User: The target is an ArsR family transcriptional regulator from Pseudomonas.

Target sequence: MPLDLDEIIKALSHPVRRDILHWLKDPAVEFPDQYHSTEHGVCAGQIDQRCGLSQSTVSAHLATLQRAGLVSSQKIGQWHFFQRNEATIQAFLTQMSEEL

Starting binder: HLSPEERARFRERARILLEFARDSAERSRELEDIEFLFLPLRYVKKLLAKLPPEEAAELRADRERVRAAVEAKIARVRAQ

The two are predicted to dock like this:
Amino acid sequence: MPLDLDEIIKALSHPVRRDILHWLKDPAVEFPDQYHSTEHGVCAGQIDQRCGLSQSTVSAHLATLQRAGLVSSQKIGQWHFFQRNEATIQAFLTQMSEEL
Amino acid sequence: HLSPEERARFRERARILLEFARDSAERSRELEDIEFLFLPLRYVKKLLAKLPPEEAAELRADRERVRAAVEAKIARVRAQ
């Protein structure tokens, strides 16, 4: 199924969302205080702390990124971990190079 | 022939992608990640080519500034 370029581009419009994507590229470096391994991503609370924004504001940004397919989350135990969706990012770049 | 709404949409897409490319170049440390930014820059060039020249002029100039920033960042990373 082809990507929704408009949704992805709109998700990239906010600087906080671009920050989150950048941080999730190397989570062990960017979130060194996370107790759980960063192998499966970063807990929302760690993202809240780094942003210095309210939980509800960060949750809305994560939802926007997830709806665009740029991040995914998984539940391990009681914890939700967020990570970059590298397949979507690669497909986005490929589609941009092939469109036109 | 694009409607006024379609032209506005193309301009907004171009603006967002230029901000994304500028931010990404500033933050990225790996050459491959920085070099990938030429893809959205090429896409912006194609979007702007579909617009009347007067509607695209400011964004075309901004695209050239962002492209120069990407090239400068590549040079700085290679010098390390």
């Amino acid at each position: 199924m082809p990507l929704d370029l408009d949704e992805i581009i709109k998700a990239l419009s906010h600087p906080v969302r671009r920050d989150i994507l950048h941080w999730l590229k190397d989570p062990a470096v960017e979130f060194p205080d996370q107790y759980h391994s960063t192998e499966h991503g970063v807990c929302a609370g760690q993202i809240d702390q780094r942003c210095g924004l309210s939980q509800s504001t960060v949750s809305a940004h994560l939802a926007t990124l997830q709806r665009a397919g740029l991040v995914s989350s998984q539940k391990i135990g009681q914890w939700h971990f967020f990570q970059r969706n590298e397949a979507t990012i690669q497909a986005f770049l490929t589609q941009m190079s092939e469109e036109l | 022939h694009l409607s006024p709404e379609e032209r506005a949409r193309f301009r907004e897409r171009a603006r967002i992608l230029l901000e994304f490319a500028r931010d990404s170049a500033e933050r990225s440390r790996e050459l491959e990640d920085i070099e990938f930014l030429f893809l959205p820059l090429r896409y912006v060039k194609k979007l702007l080519a579909k617009l009347p020249p007067e509607e695209a002029a400011e964004l075309r100039a901004d695209r050239e500034r962002v492209r120069a920033a990407v090239e400068a960042k590549i040079a700085r990373v290679r010098a390390q």

All structures and binding outcomes here are predictions, with no experiment behind them.

What happens in the first step, with L17I+Y43E?

Reply: Predicted affinity falls sharply, so the starting design remains the baseline. There, L17 on the binder's first helix rests against the target's I9 and M96, and Y43 on its second helix also meets M96. The variant cannot be placed on the target with confidence. Glutamate brings a charge to a greasy patch and isoleucine changes the shape that fits there, but either could be responsible.

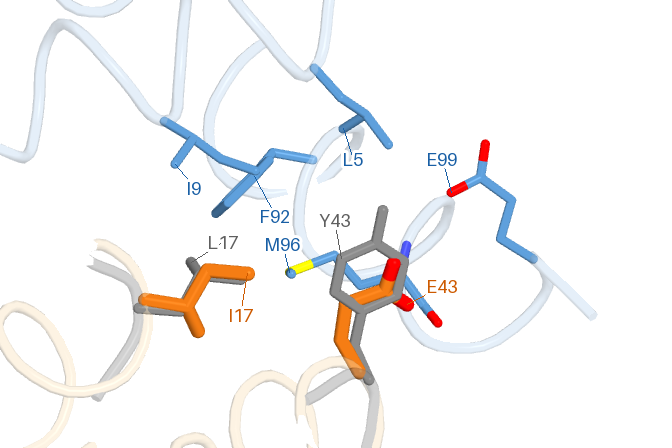
L17I+Y43E is overlaid on the earlier pose near the target's L5, I9 and M96, with old side chains gray, new ones orange and target residues blue. Here and below, any dashes link polar atoms that lie close in one sampled model; the description keeps to bonds found in a majority of the models.

User: What about L39G, on the second helix?

Reply: It is predicted to be helpful and becomes the baseline. The leucine lay against the target's L93, whereas glycine only grazes M96 and S97. Binder D23 also stops nestling against the target's R18. Lost contacts do not explain a gain, though removing bulk may let the helix settle more comfortably.

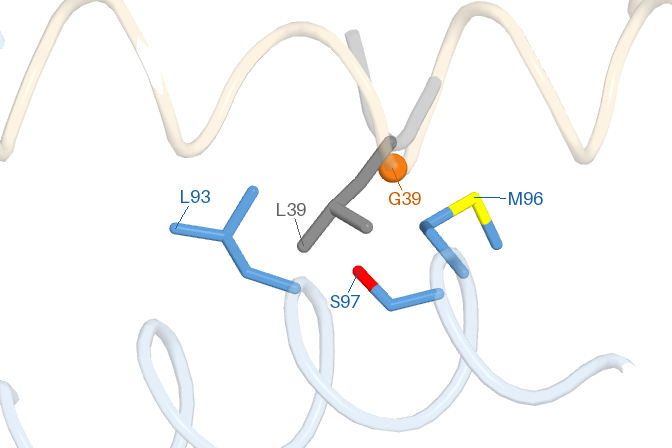
L39G is shown with the target's L93, M96 and S97.

User: How does E19R fare on that new baseline?

Reply: The calculation strongly disfavors it, and it is dropped. E19, on the binder's first helix, forms a salt bridge with the target's R18, which the new arginine hardly reaches. Replacing an attraction with two neighboring positive charges is the likely cost.

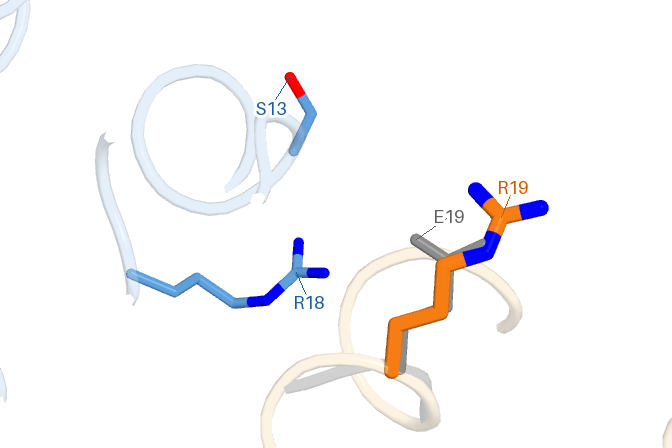
E19R is shown with the target's S13 and R18.

User: And R13A+E19D, both on the first helix?

Reply: This pair is predicted to bind more tightly, and both mutations are carried forward. Binder R13 had a salt bridge to the target's D6 and leaned on I9; alanine just brushes I9. The shorter acid at binder position 19 gives up the bridge to the target's R18, while binder D23 regains close contact with that arginine.

Neither mutation can take the credit alone. Still, the design improves without those bridges, which suggests that E19R suffered more from its positive charge than from the missing bridge.

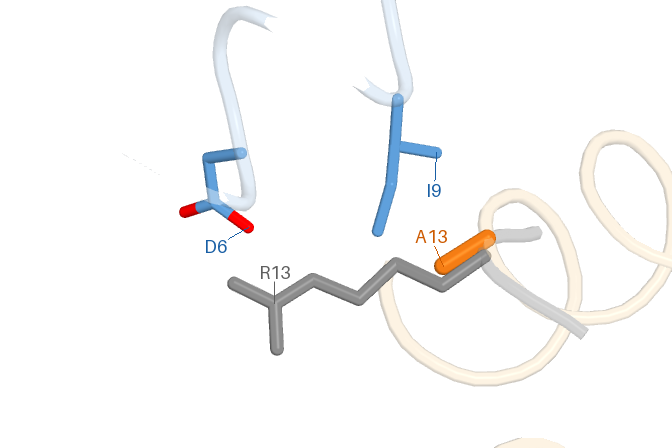
R13A is shown with the target's D6 and I9.

User: What does Y43P do?

Reply: It is predicted to be very harmful, and the tyrosine stays. In this baseline, binder Y43 lies against the target's L5 and M96; with proline, no reliable binding arrangement emerges. Proline removes the broad ring and lacks the backbone NH that a helix needs for hydrogen bonding, so both fit and fold may suffer.

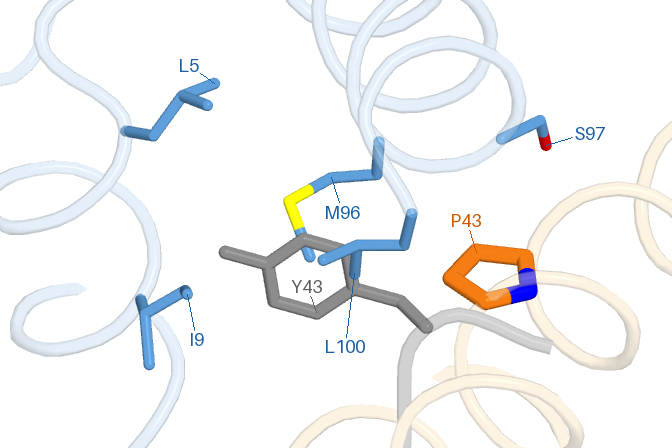
Y43P is shown with target residues including L5, I9 and M96.

User: How about R27Q+G39Q?

Reply: Predicted affinity drops steeply, and neither is kept. R27, on the binder's first helix, touches the target's H22 and forms a salt bridge with its D19. Neutral glutamine retains only H22. Q39 reaches the target's L93 and S97 and hydrogen bonds to the backbone of T94, but binder F20 loses L93 and binder D23 loses its snug contact with R18.

The new contacts evidently do not compensate. The cause could be the missing charge at 27, renewed bulk at 39, or both.

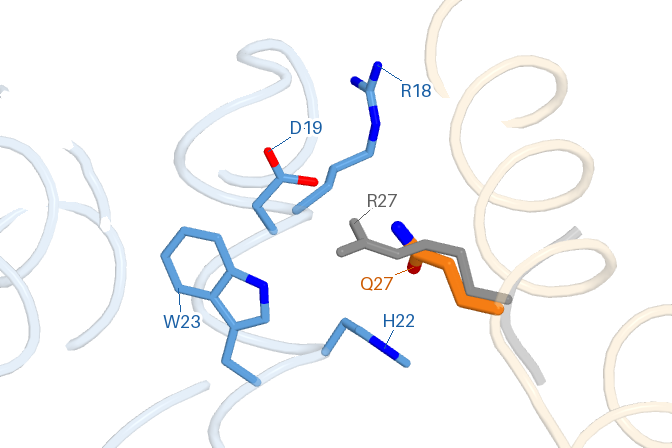
R27Q is shown with the target's R18, D19, H22 and W23.

User: What comes of reversing a charge on the second helix with R42E?

Reply: It is predicted to be harmless, with no clear gain, so the baseline keeps R42. The arginine rests against the target's S97, while glutamate finds no lasting partner. Elsewhere, binder A13 settles against the target's I9, and binder D23 eases away from R18. The contact with S97 seems to contribute little.

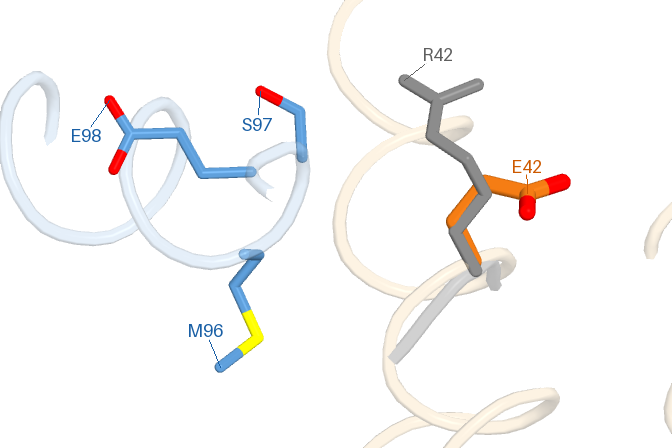
R42E is shown with the target's M96, S97 and E98.

User: What is the outcome for I16K+L17K?

Reply: The variant is predicted to bind far more weakly and is set aside. Binder I16 normally fits against the target's I9, L12 and S13, beside L17 on I9 and M96. With lysines here, the modelled complex becomes uncertain. Burying charges against this mostly nonpolar surface is probably costly, although the step cannot separate the two positions.

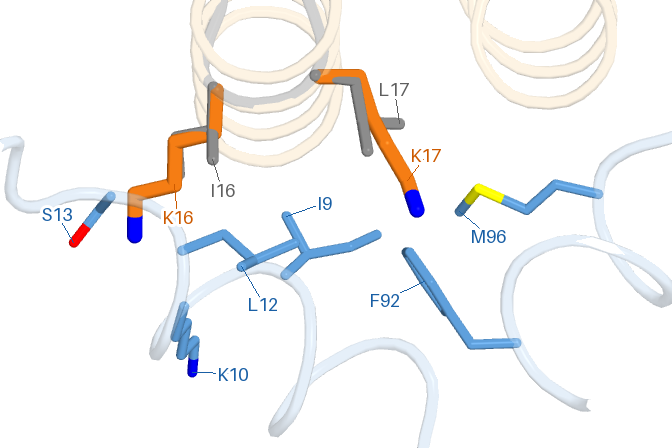
I16K+L17K is overlaid on the earlier pose near the target's I9, L12, S13 and M96.

User: And R9F, early in the first helix?

Reply: The calculation disfavors it, so R9 stays. The binder's arginine only skims the target's D6. Phenylalanine makes fuller contact with D6 and K10, while binder D23 loses its close fit against R18. Both of the ring's partners are charged, so it may be a poor chemical match despite touching more of the target.

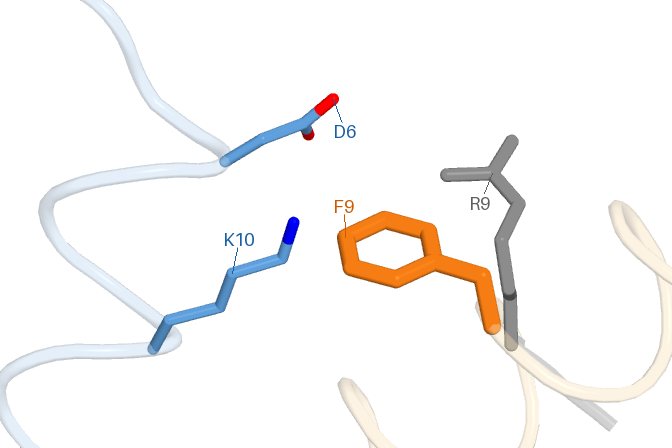
R9F is shown with the target's D6 and K10.

User: What does the calculation make of L17Y+F36Y?

Reply: Predicted affinity falls a long way, and the baseline is unchanged. Binder L17 sits against the target's I9 and M96, and F36, on the second helix, against L93. With both tyrosines, there is no trustworthy placement. A larger ring may crowd position 17, and either hydroxyl could end up in nonpolar surroundings without a partner.

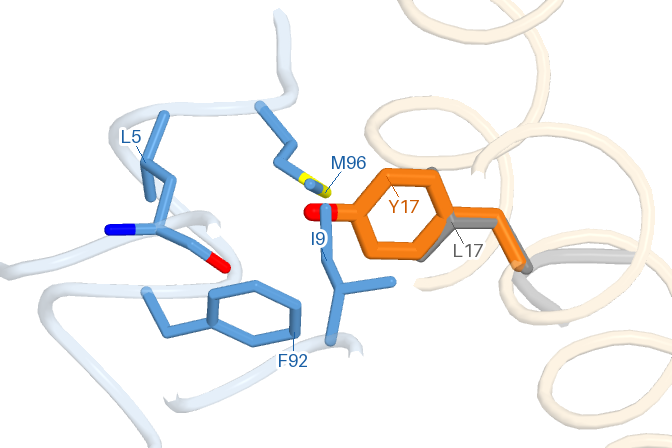
L17Y is overlaid on the earlier pose near the target's L5, I9, F92 and M96.

User: What about F36A by itself?

Reply: Predicted affinity rises, and A36 joins the baseline. Alanine keeps only a glancing touch on the target's L93, where the ring used to rest, and binder A13 gains firmer contact with I9. As with L39G, trimming a side chain facing L93 is favored. Closer seating of the binder or alanine's preference for helices might account for it, but the contacts do not settle the question.

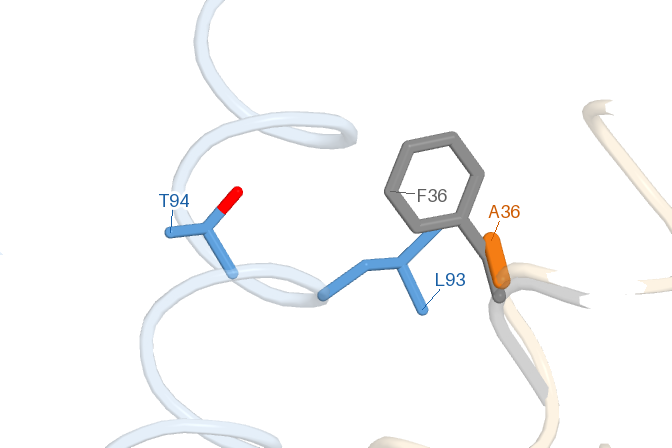
F36A is shown with the target's L93 and T94.

User: How does Y43F compare with that baseline?

Reply: It is predicted to bind more weakly and is not adopted. Binder Y43 now spans the target's L5, M96 and E99. Phenylalanine keeps M96 and E99 but loses L5. Only the hydroxyl differs, so the extra reach or polarity at the ring's tip appears to matter.

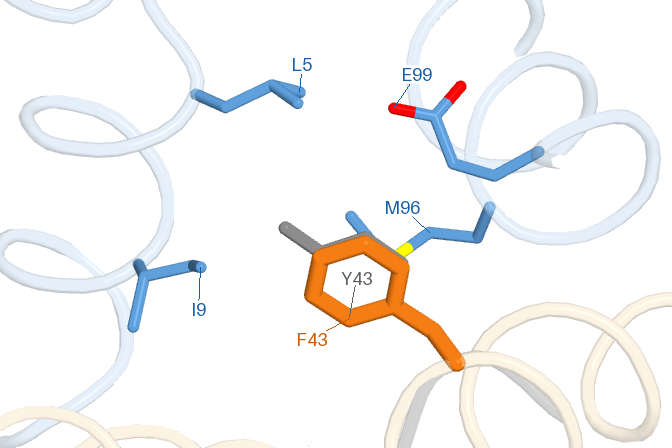
Y43F is shown with the target's L5, I9, M96 and E99.

User: And Y43I?

Reply: That is strongly disfavored by the calculation, so Y43 remains. The tyrosine's contacts with the target's L5, M96 and E99 give way to a complex too uncertain to interpret. Isoleucine is hydrophobic, but short and branched near the backbone. Together with the smaller loss for phenylalanine, this suggests that the site wants a long, flat ring.

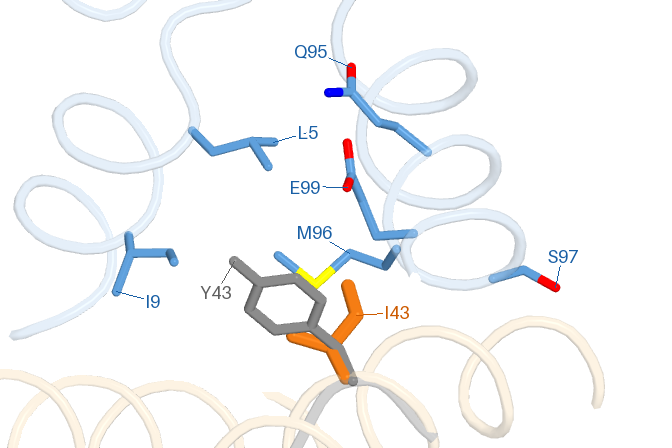
Y43I is overlaid on the earlier pose near the target's L5, M96 and E99.

User: What happens with I16L+R27F?

Reply: The pair is predicted to be very harmful and is discarded. Binder I16 fitted against the target's I9, L12 and S13, and R27 engaged D19 and H22, but the variant has no dependable docking position. Phenylalanine cannot form the salt bridge to the target's D19, echoing the step with R27Q. Both steps include another mutation, however, and leucine's different branching at 16 could also hurt.

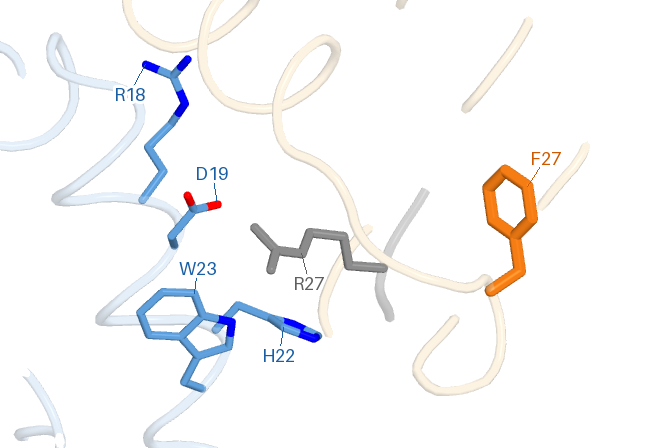
R27F is overlaid on the earlier pose near the target's R18, D19, H22 and W23.

User: How does P40L+Y43L do on the second helix?

Reply: It is predicted to bind much more weakly, and the baseline stands. Binder P40 tucks against the target's L93 and M96, next to Y43 on L5, M96 and E99. The double leucine variant yields no convincing complex. Losing the tyrosine could be enough, judging by the other substitutions there, so this says little about P40 itself.

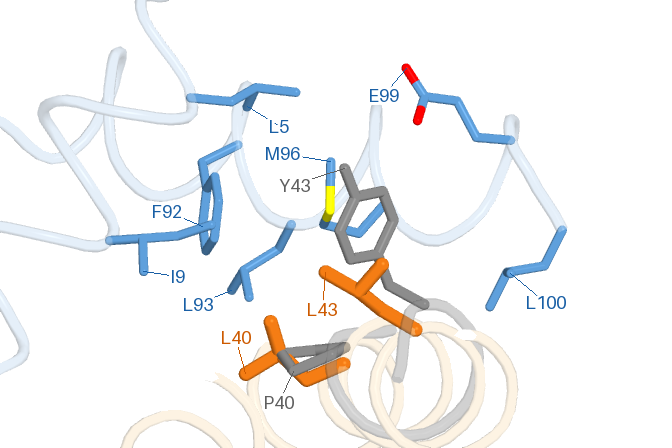
P40L+Y43L is shown with target residues including L5, L93, M96 and E99.

User: What about L17Q+D33E?

Reply: Predicted affinity falls heavily, so neither is carried forward. In the baseline, binder L17 covers the target's I9 and M96, and D33, on the second helix, forms a salt bridge with K25. Where the variant would sit is unclear. D33E keeps its charge, making polar glutamine on a greasy patch the likelier cause, though the longer acid may also fit poorly.

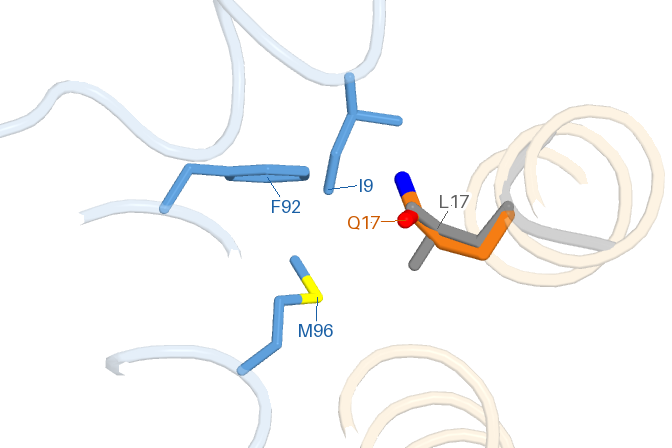
L17Q is overlaid on the earlier pose near the target's I9, F92 and M96.

User: And L17P?

Reply: The calculation strongly disfavors it, and L17 is retained. Proline still meets the target's M96 but loses I9. Binder A13 also loses its hold on I9, and Y43 comes away from L5. These wider changes suggest that proline distorts the first helix as well as removing leucine's reach.

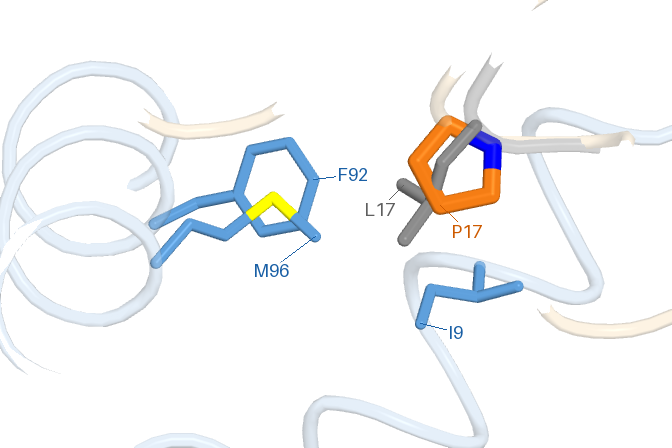
L17P is shown with the target's I9, F92 and M96.

User: Which design is best overall?

Reply: The baseline carrying R13A+E19D+F36A+L39G. It is predicted to bind far more tightly than the start, with a confidently modelled interface.

Its sequence is: HLSPEERARFREAARILLDFARDSAERSRELEDIEALFGPLRYVKKLLAKLPPEEAAELRADRERVRAAVEAKIARVRAQ

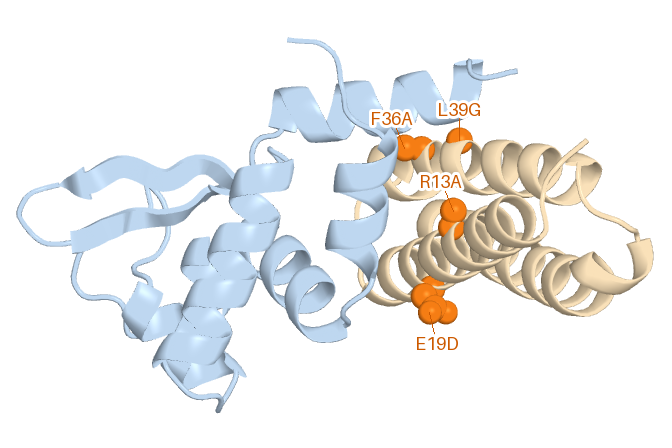
The whole final complex is shown with the target pale blue, the binder pale orange and side chains that differ from the start as orange spheres.

User: What does this target want from a binder?

Reply: The predictions favor a well-fitted hydrophobic center. Binder I16 and L17 cover the target's I9, L12 and M96, F20 reaches L12, R18 and L93, and P40 meets L93 and M96. Position 43 favors tyrosine, spanning L5, M96 and E99. Y43 and L17 have the most direct support from single mutations; I16 and P40 change only in pairs, and F20 is untested.

Around that center, the model pairs opposite charges: binder D23 with the target's R18, R27 with its D19, and D33 with its K25. Binder K46 and K50 lie against the target's terminal L100, with K46 also hydrogen bonding to the backbone of E99. None of these is tested alone.

Small side chains are favored at binder positions 36 and 39, near the target's L93, and A13 with D19 is favored as a pair. The predictions argue against proline at 17 or 43, a positive charge at 19 and phenylalanine at 9, and less directly against polar or charged replacements at 16 and 17. Here they favor keeping the hydrophobic center intact and trimming bulk beside it.